Interviewer: The target is a DUF4253 domain-containing protein from Chitinophaga: MSKVLLSFAAVTLLFSCTNFGKEVPISEQDRVLADSLHFDRSAISAIRTLTTVPLHSLGEDAGIEFEYNPKPEKYEQIRKKLRSAGYLLFKSEENYGNLPDQYAVIKSNDQFDIIRLKSTAAPNYDISNDSLLFRLHDWHNRYSLEILGAGNDWFEARIEHIPPADLEAFAREIHNFCPDIAEEGIGNVEDLVQELKDTKTLYLWWD

The starting design is a 70-residue minibinder: NRRIRRAYLFNIALAERLIRKQERKIEELRRDGDASEEELREAERILALKEEAYDELVEEFAEFERRNAQ

Here is the predicted structure of the unmutated complex.
Amino acid sequence: MSKVLLSFAAVTLLFSCTNFGKEVPISEQDRVLADSLHFDRSAISAIRTLTTVPLHSLGEDAGIEFEYNPKPEKYEQIRKKLRSAGYLLFKSEENYGNLPDQYAVIKSNDQFDIIRLKSTAAPNYDISNDSLLFRLHDWHNRYSLEILGAGNDWFEARIEHIPPADLEAFAREIHNFCPDIAEEGIGNVEDLVQELKDTKTLYLWWD
Amino acid sequence: NRRIRRAYLFNIALAERLIRKQERKIEELRRDGDASEEELREAERILALKEEAYDELVEEFAEFERRNAQ
Repeated sequence: MSKVLLSFAAVTLLFSCTNFGKEVPISEQDRVLADSLHFDRSAISAIRTLTTVPLHSLGEDAGIEFEYNPKPEKYEQIRKKLRSAGYLLFKSEENYGNLPDQYAVIKSNDQFDIIRLKSTAAPNYDISNDSLLFRLHDWHNRYSLEILGAGNDWFEARIEHIPPADLEAFAREIHNFCPDIAEEGIGNVEDLVQELKDTKTLYLWWD
Repeated sequence: NRRIRRAYLFNIALAERLIRKQERKIEELRRDGDASEEELREAERILALKEEAYDELVEEFAEFERRNAQ
């Protein structure tokens, strides 16, 4: 019995190793960057499945930032892989049009660290980083919000499961909280409700 | 068609916003006594790229509306 279990366990371990996806090789520069940031090399390898462009240190060594045009399925696959390993992949700069967006990876299990790191705020509306964090925690507690990206004055989130009965009131709450969306974005409550239903995604900015 | 139109209008608003942010950055650089001419030229080049992207988007929306006016 014990001899069979040892042999079976050894075979199981070898079989488990062959069932993982391949790791993309990383350069010496990538290894130096990983070591300086205290990133696992497998996290850098995951990033390299997305991009071959130069990787840069984000801010004061908070993480890694790079230019990237996402292929949606591959991006989501790697985003989930990184998250299960304790890393957050998110959009860090919106450039729209002829410039690629910037994406970032940070070592964290708390998605609200994205908002803290970017110091996201709306000072013209007296919305501090802490006030925004309080509101986003409230929305998360109600609807299980997932932060997809943020800048200094914008964020993007996925909200998969808003009860249909809540949609109109939530859309009005959004318009009150973000006047620039109400005036320049999706300014009709009915259209915002439909956008939330169609995309499960919320994009807010403040000027 | 309603969803696609909504997406165009939202992306146009976003593109306009990004232009305004870049214009403010250029204004700040011009007021900053330490900003180099290279920094200013790069910021102006980026503005031109964002303006080009906006113009392309508006043209694409106009074509969309023509096709769906049947």

Where do they meet?

Designer: The binder's first helix lies across the target's Y203 and W205, flanked by acidic residues including D153, E184, D198 and D207. Both binder helices reach the target loop spanning E94 to L99. Every structure and binding outcome here is computed, not measured.

Interviewer: If the binder carried N11E+R20K+E56D, would binding get stronger?

Designer: No, it is predicted to weaken greatly. E11 still rests against the target's Y96, and position 56 makes no lasting contact either way. K20, however, loses arginine's salt bridges to the target's E184 and D207. That is a plausible cause, though this trial cannot separate the mutations.

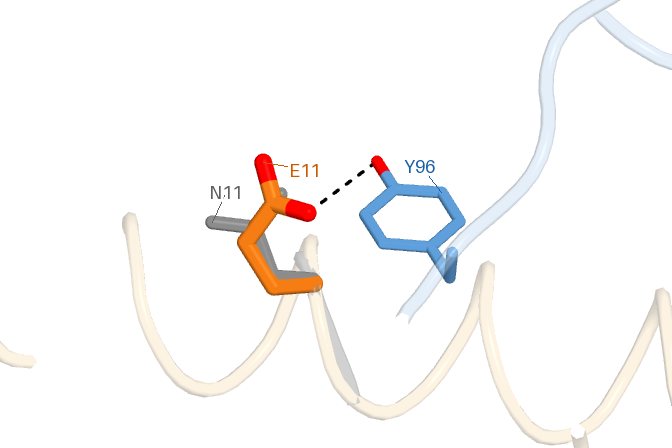
N11E beside the target's Y96, with the old side chain gray, the new one orange and target residues blue. These views use one predicted model apiece and draw its polar contacts as dashes; a bond that most other predictions lack is treated as absent in the text.

Interviewer: Assume R17K is introduced. Is binding predicted to drop?

Designer: Yes. R17 forms salt bridges with the target's D153 and D207, hydrogen-bonds to the backbone of D153 and W206, and lies against W205. Lysine keeps only the D153 bridge and W205 contact, suggesting that positive charge cannot replace the wider network.

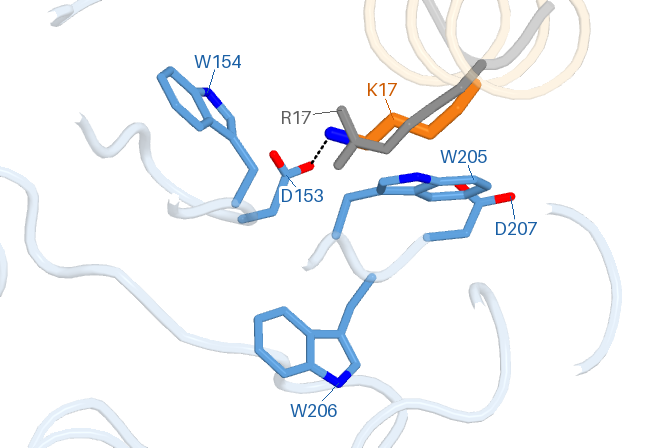
R17K with the target's D153, W205, W206 and D207.

Interviewer: Would R17H make a stronger or weaker binder?

Designer: Stronger, by prediction. Histidine gives up the salt bridges and backbone bonds, but hydrogen-bonds to both D153 and D207 while staying against W205. Its compact ring may link the aspartates with less flexibility to lose. This becomes the best design so far.

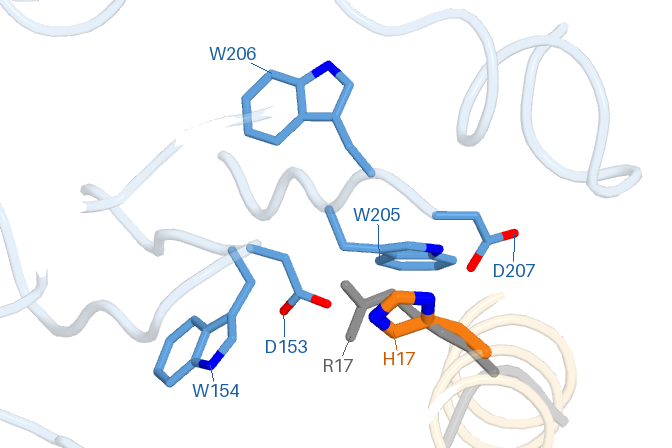
R17H among the target's D153, W205 and D207.

Interviewer: Choose a label for L14K+E52R+E56K: beneficial, detrimental or neutral.

Designer: Neutral in the predictions, so it is not kept. K14 preserves leucine's contacts with the target's E94, Y203 and W205, presumably through its long carbon chain, and adds a salt bridge to E94. Binder positions 52 and 56 lose only glancing contacts with the target's N98.

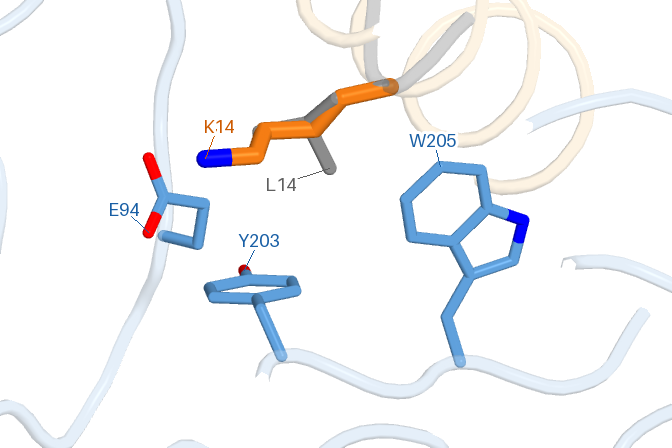
L14K beside the target's E94, Y203 and W205.

Interviewer: Does A13G+E16K+K50F weaken or strengthen the grip?

Designer: It strengthens the predicted grip, and all three carry forward. E16 sits near the target's like-charged E184, whereas K16 forms a salt bridge with it. On the second helix, F50 trades a hydrogen bond to the target's N95 for packing across N95, Y96 and L99. G13 retains little of alanine's contact with E184 and W205. Charge pairing and loop coverage could both contribute.

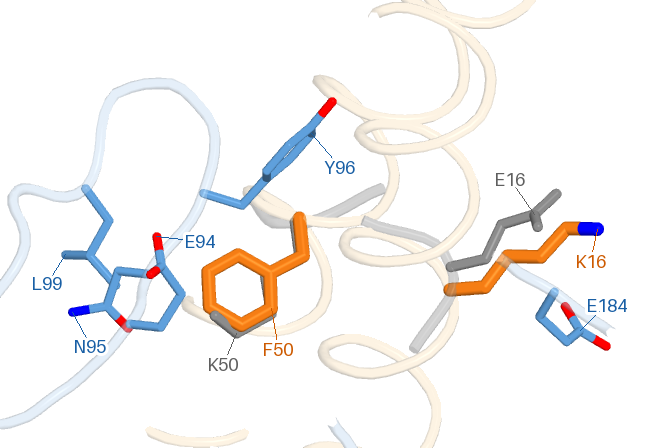
K50F and E16K with the target's N95, Y96, L99 and E184.

Interviewer: With F10H+S36T+E52G, would binding get stronger?

Designer: No, it is expected to stay about the same. F10 touches the target's Y203 and W205, while the smaller, more polar histidine keeps only Y203. The other two positions have no stable target contacts before or after. The best design so far stands.

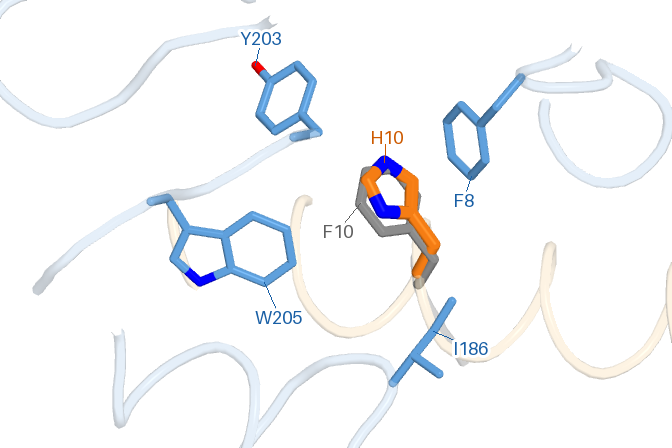
F10H near the target's Y203 and W205.

Interviewer: Assume R2H+A15F+H17F is introduced. Does binding drop?

Designer: Yes, it is predicted to drop sharply. Binder position 2 loses its salt bridge to the target's D191, and position 15 leaves Y96. The binder shifts, placing F17 against the target's A62, I106, D113 and L117. Phenylalanine cannot make histidine's hydrogen bonds, which may explain the move, though any of the three could contribute.

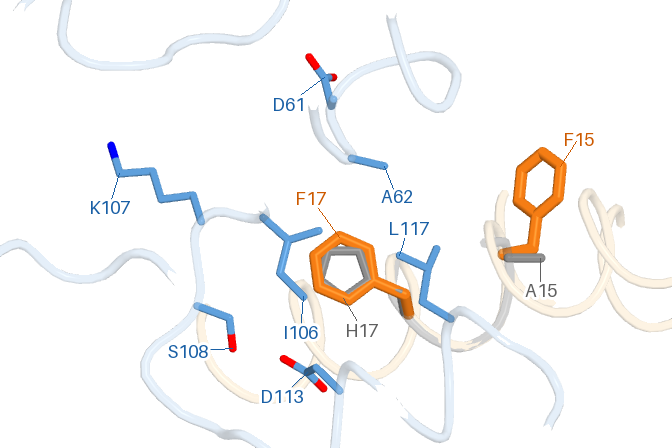
H17F and A15F, with the earlier binder overlaid and the target's A62, I106, D113 and L117 drawn.

Interviewer: Would R6I+H17N+L18M give a stronger or weaker binder?

Designer: Much weaker, as modelled. I6 touches the target's I186 and D191 but forfeits arginine's salt bridges to E195 and D198. N17 keeps W205 without bonding to either aspartate, and M18 keeps E94 and Y96 but loses N95. Two polar anchors disappear together, so neither can take sole blame.

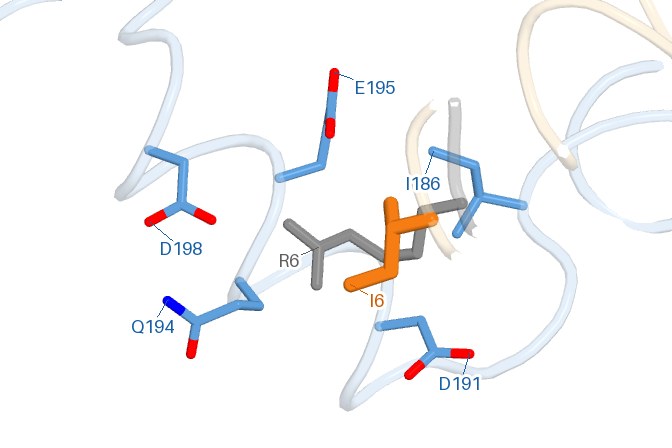
R6I with the target's I186, D191, E195 and D198.

Interviewer: Is L14Q beneficial, detrimental or neutral?

Designer: Detrimental to predicted binding. Glutamine keeps the target's E94 and W205 but loses Y203, and the binder's L18 comes off Y96. A polar amide probably covers this aromatic patch less well than leucine.

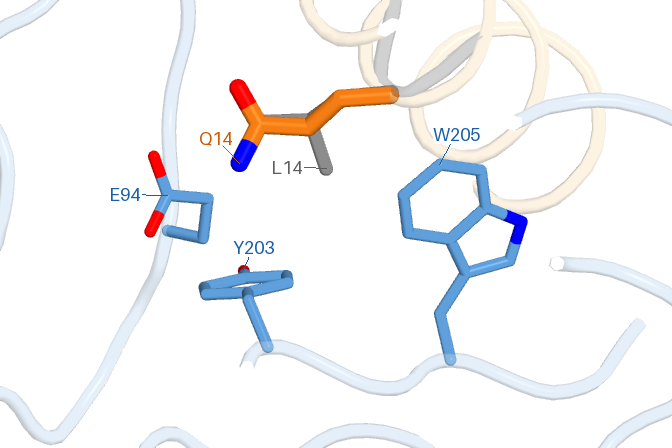
L14Q beside the target's E94, Y203 and W205.

Interviewer: Does H17M weaken or strengthen the grip?

Designer: It greatly weakens the predicted grip, and the binder can no longer be placed reliably. Methionine cannot reproduce the hydrogen bonds to the target's D153 and D207. As a lone mutation, it is good evidence that this position needs more than hydrophobic bulk.

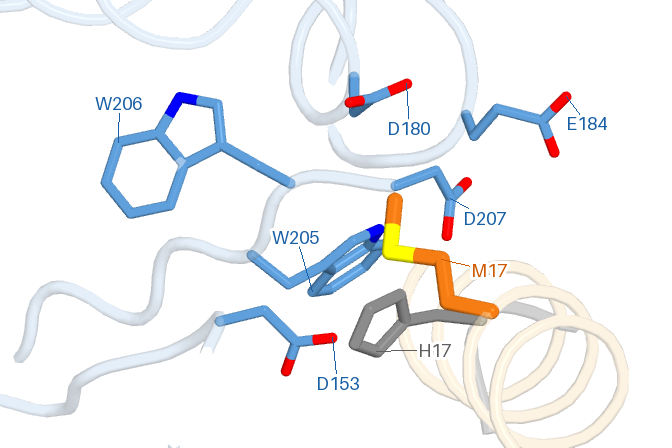
H17M overlaid on the earlier design's pose, with the target's D153, W205 and D207.

Interviewer: If the binder carried N11D+A15V+I46V, would binding get stronger?

Designer: Yes, the prediction improves, making this the best design so far. N11 only grazes the target's Y96. D11 hydrogen-bonds to Y96 and the backbone of V4, and packs against the target's K3, V4 and Y96. V15 and V46 maintain contact with Y96 and L99, respectively. The new bonds are a likely explanation, though not isolated. Glutamate at 11 shows no such bonds in the earlier combination, so length may matter.

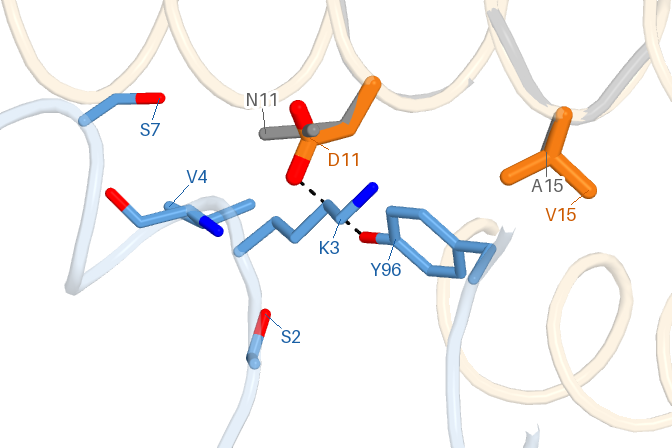
N11D and A15V with the target's K3, V4 and Y96.

Interviewer: Assume L57F is introduced. Is binding predicted to drop?

Designer: Yes. L57, on the second helix, sits against the target's Y96, while phenylalanine merely brushes Y96 and S2. The larger, rigid ring seems to fit poorly here.

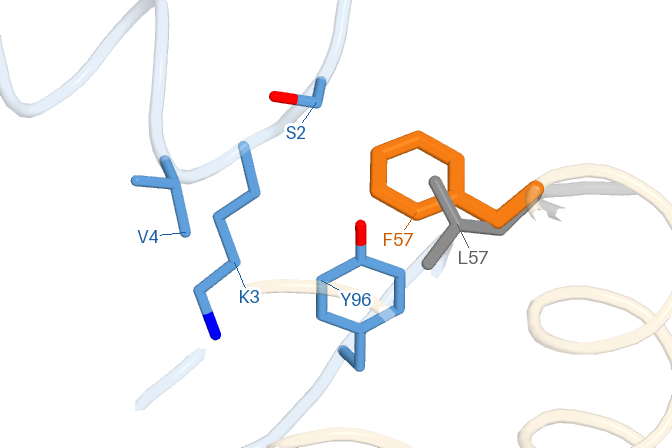
L57F near the target's S2 and Y96.

Interviewer: Would L57I be stronger or weaker?

Designer: Neither; predicted binding is comparable. Isoleucine exchanges the target's Y96 for V4, apparently an even trade for a similarly sized side chain. Leucine stays.

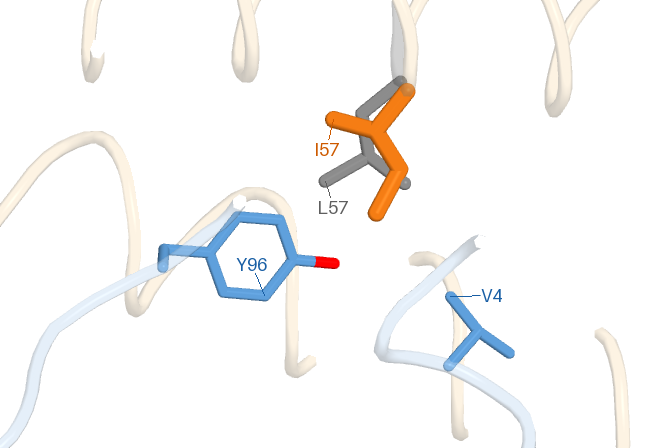
L57I with the target's V4 and Y96.

Interviewer: Which label fits R3K+Y8F+L14F?

Designer: Detrimental, according to the predictions. Binder position 3 keeps the target's D198 but loses its F8, and binder position 8 leaves V4. F14 touches the same three residues as leucine, while the salt bridge from the binder's K16 to E184 disappears. The contacts do not single out a cause.

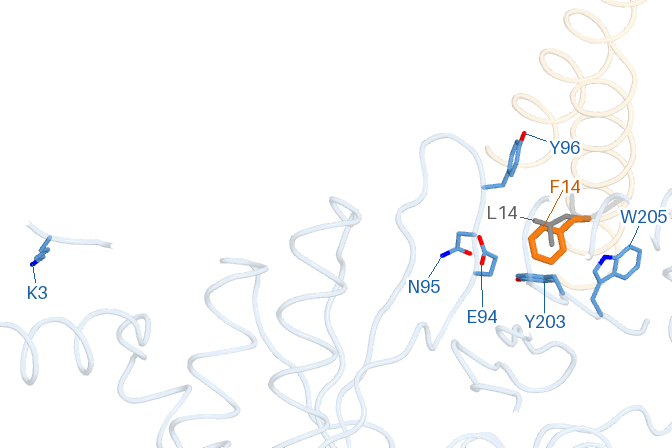
L14F beside the target's E94, Y203 and W205.

Interviewer: Does K21Q weaken or strengthen the grip?

Designer: Neither; the computed grip is essentially unchanged, so lysine stays. K21 hydrogen-bonds to the target's N152 and forms a salt bridge with D153. Glutamine hydrogen-bonds to D153 instead, suggesting that charge is optional here.

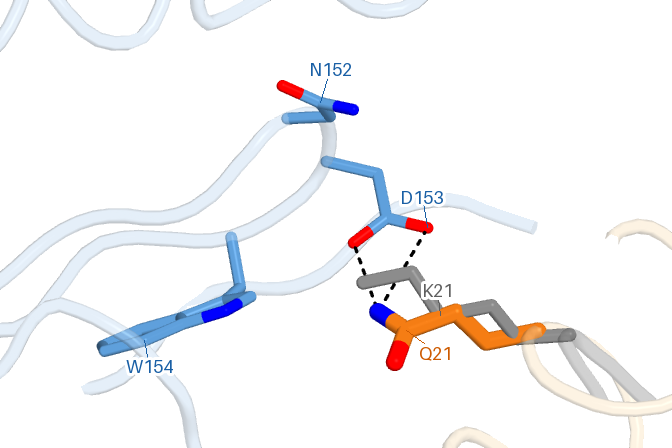
K21Q with the target's N152 and D153.

Interviewer: Which design is best overall?

Designer: The one carrying N11D+A13G+A15V+E16K+R17H+I46V+K50F. It has a confidently modelled interface and is predicted to bind far better than the start: NRRIRRAYLFDIGLVKHLIRKQERKIEELRRDGDASEEELREAERVLALFEEAYDELVEEFAEFERRNAQ

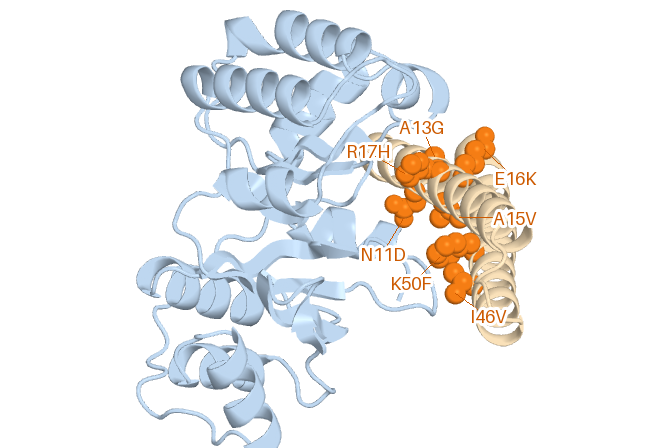
The final complex, with the target pale blue, the binder pale orange and side chains that differ from the start as orange spheres.

Interviewer: What does this target want from a binder?

Designer: The predictions most clearly favor histidine at binder position 17, linking the target's D153 and D207 beside W205. They also favor basic side chains at 6, 16 and 20 facing acidic residues, and aspartate at 11 bonding to V4 and Y96, although that evidence comes from combined mutations. Leucine at 14 suits the Y203 and W205 patch, while phenylalanine at 50 and a medium aliphatic residue at 57 suit the region around Y96. Positions 10 and 21 appear more tolerant. The predictions argue against lysine or hydrophobic replacements at 17, glutamine at 14, phenylalanine at 57, and combinations that remove the salt bridges from 6 or 20.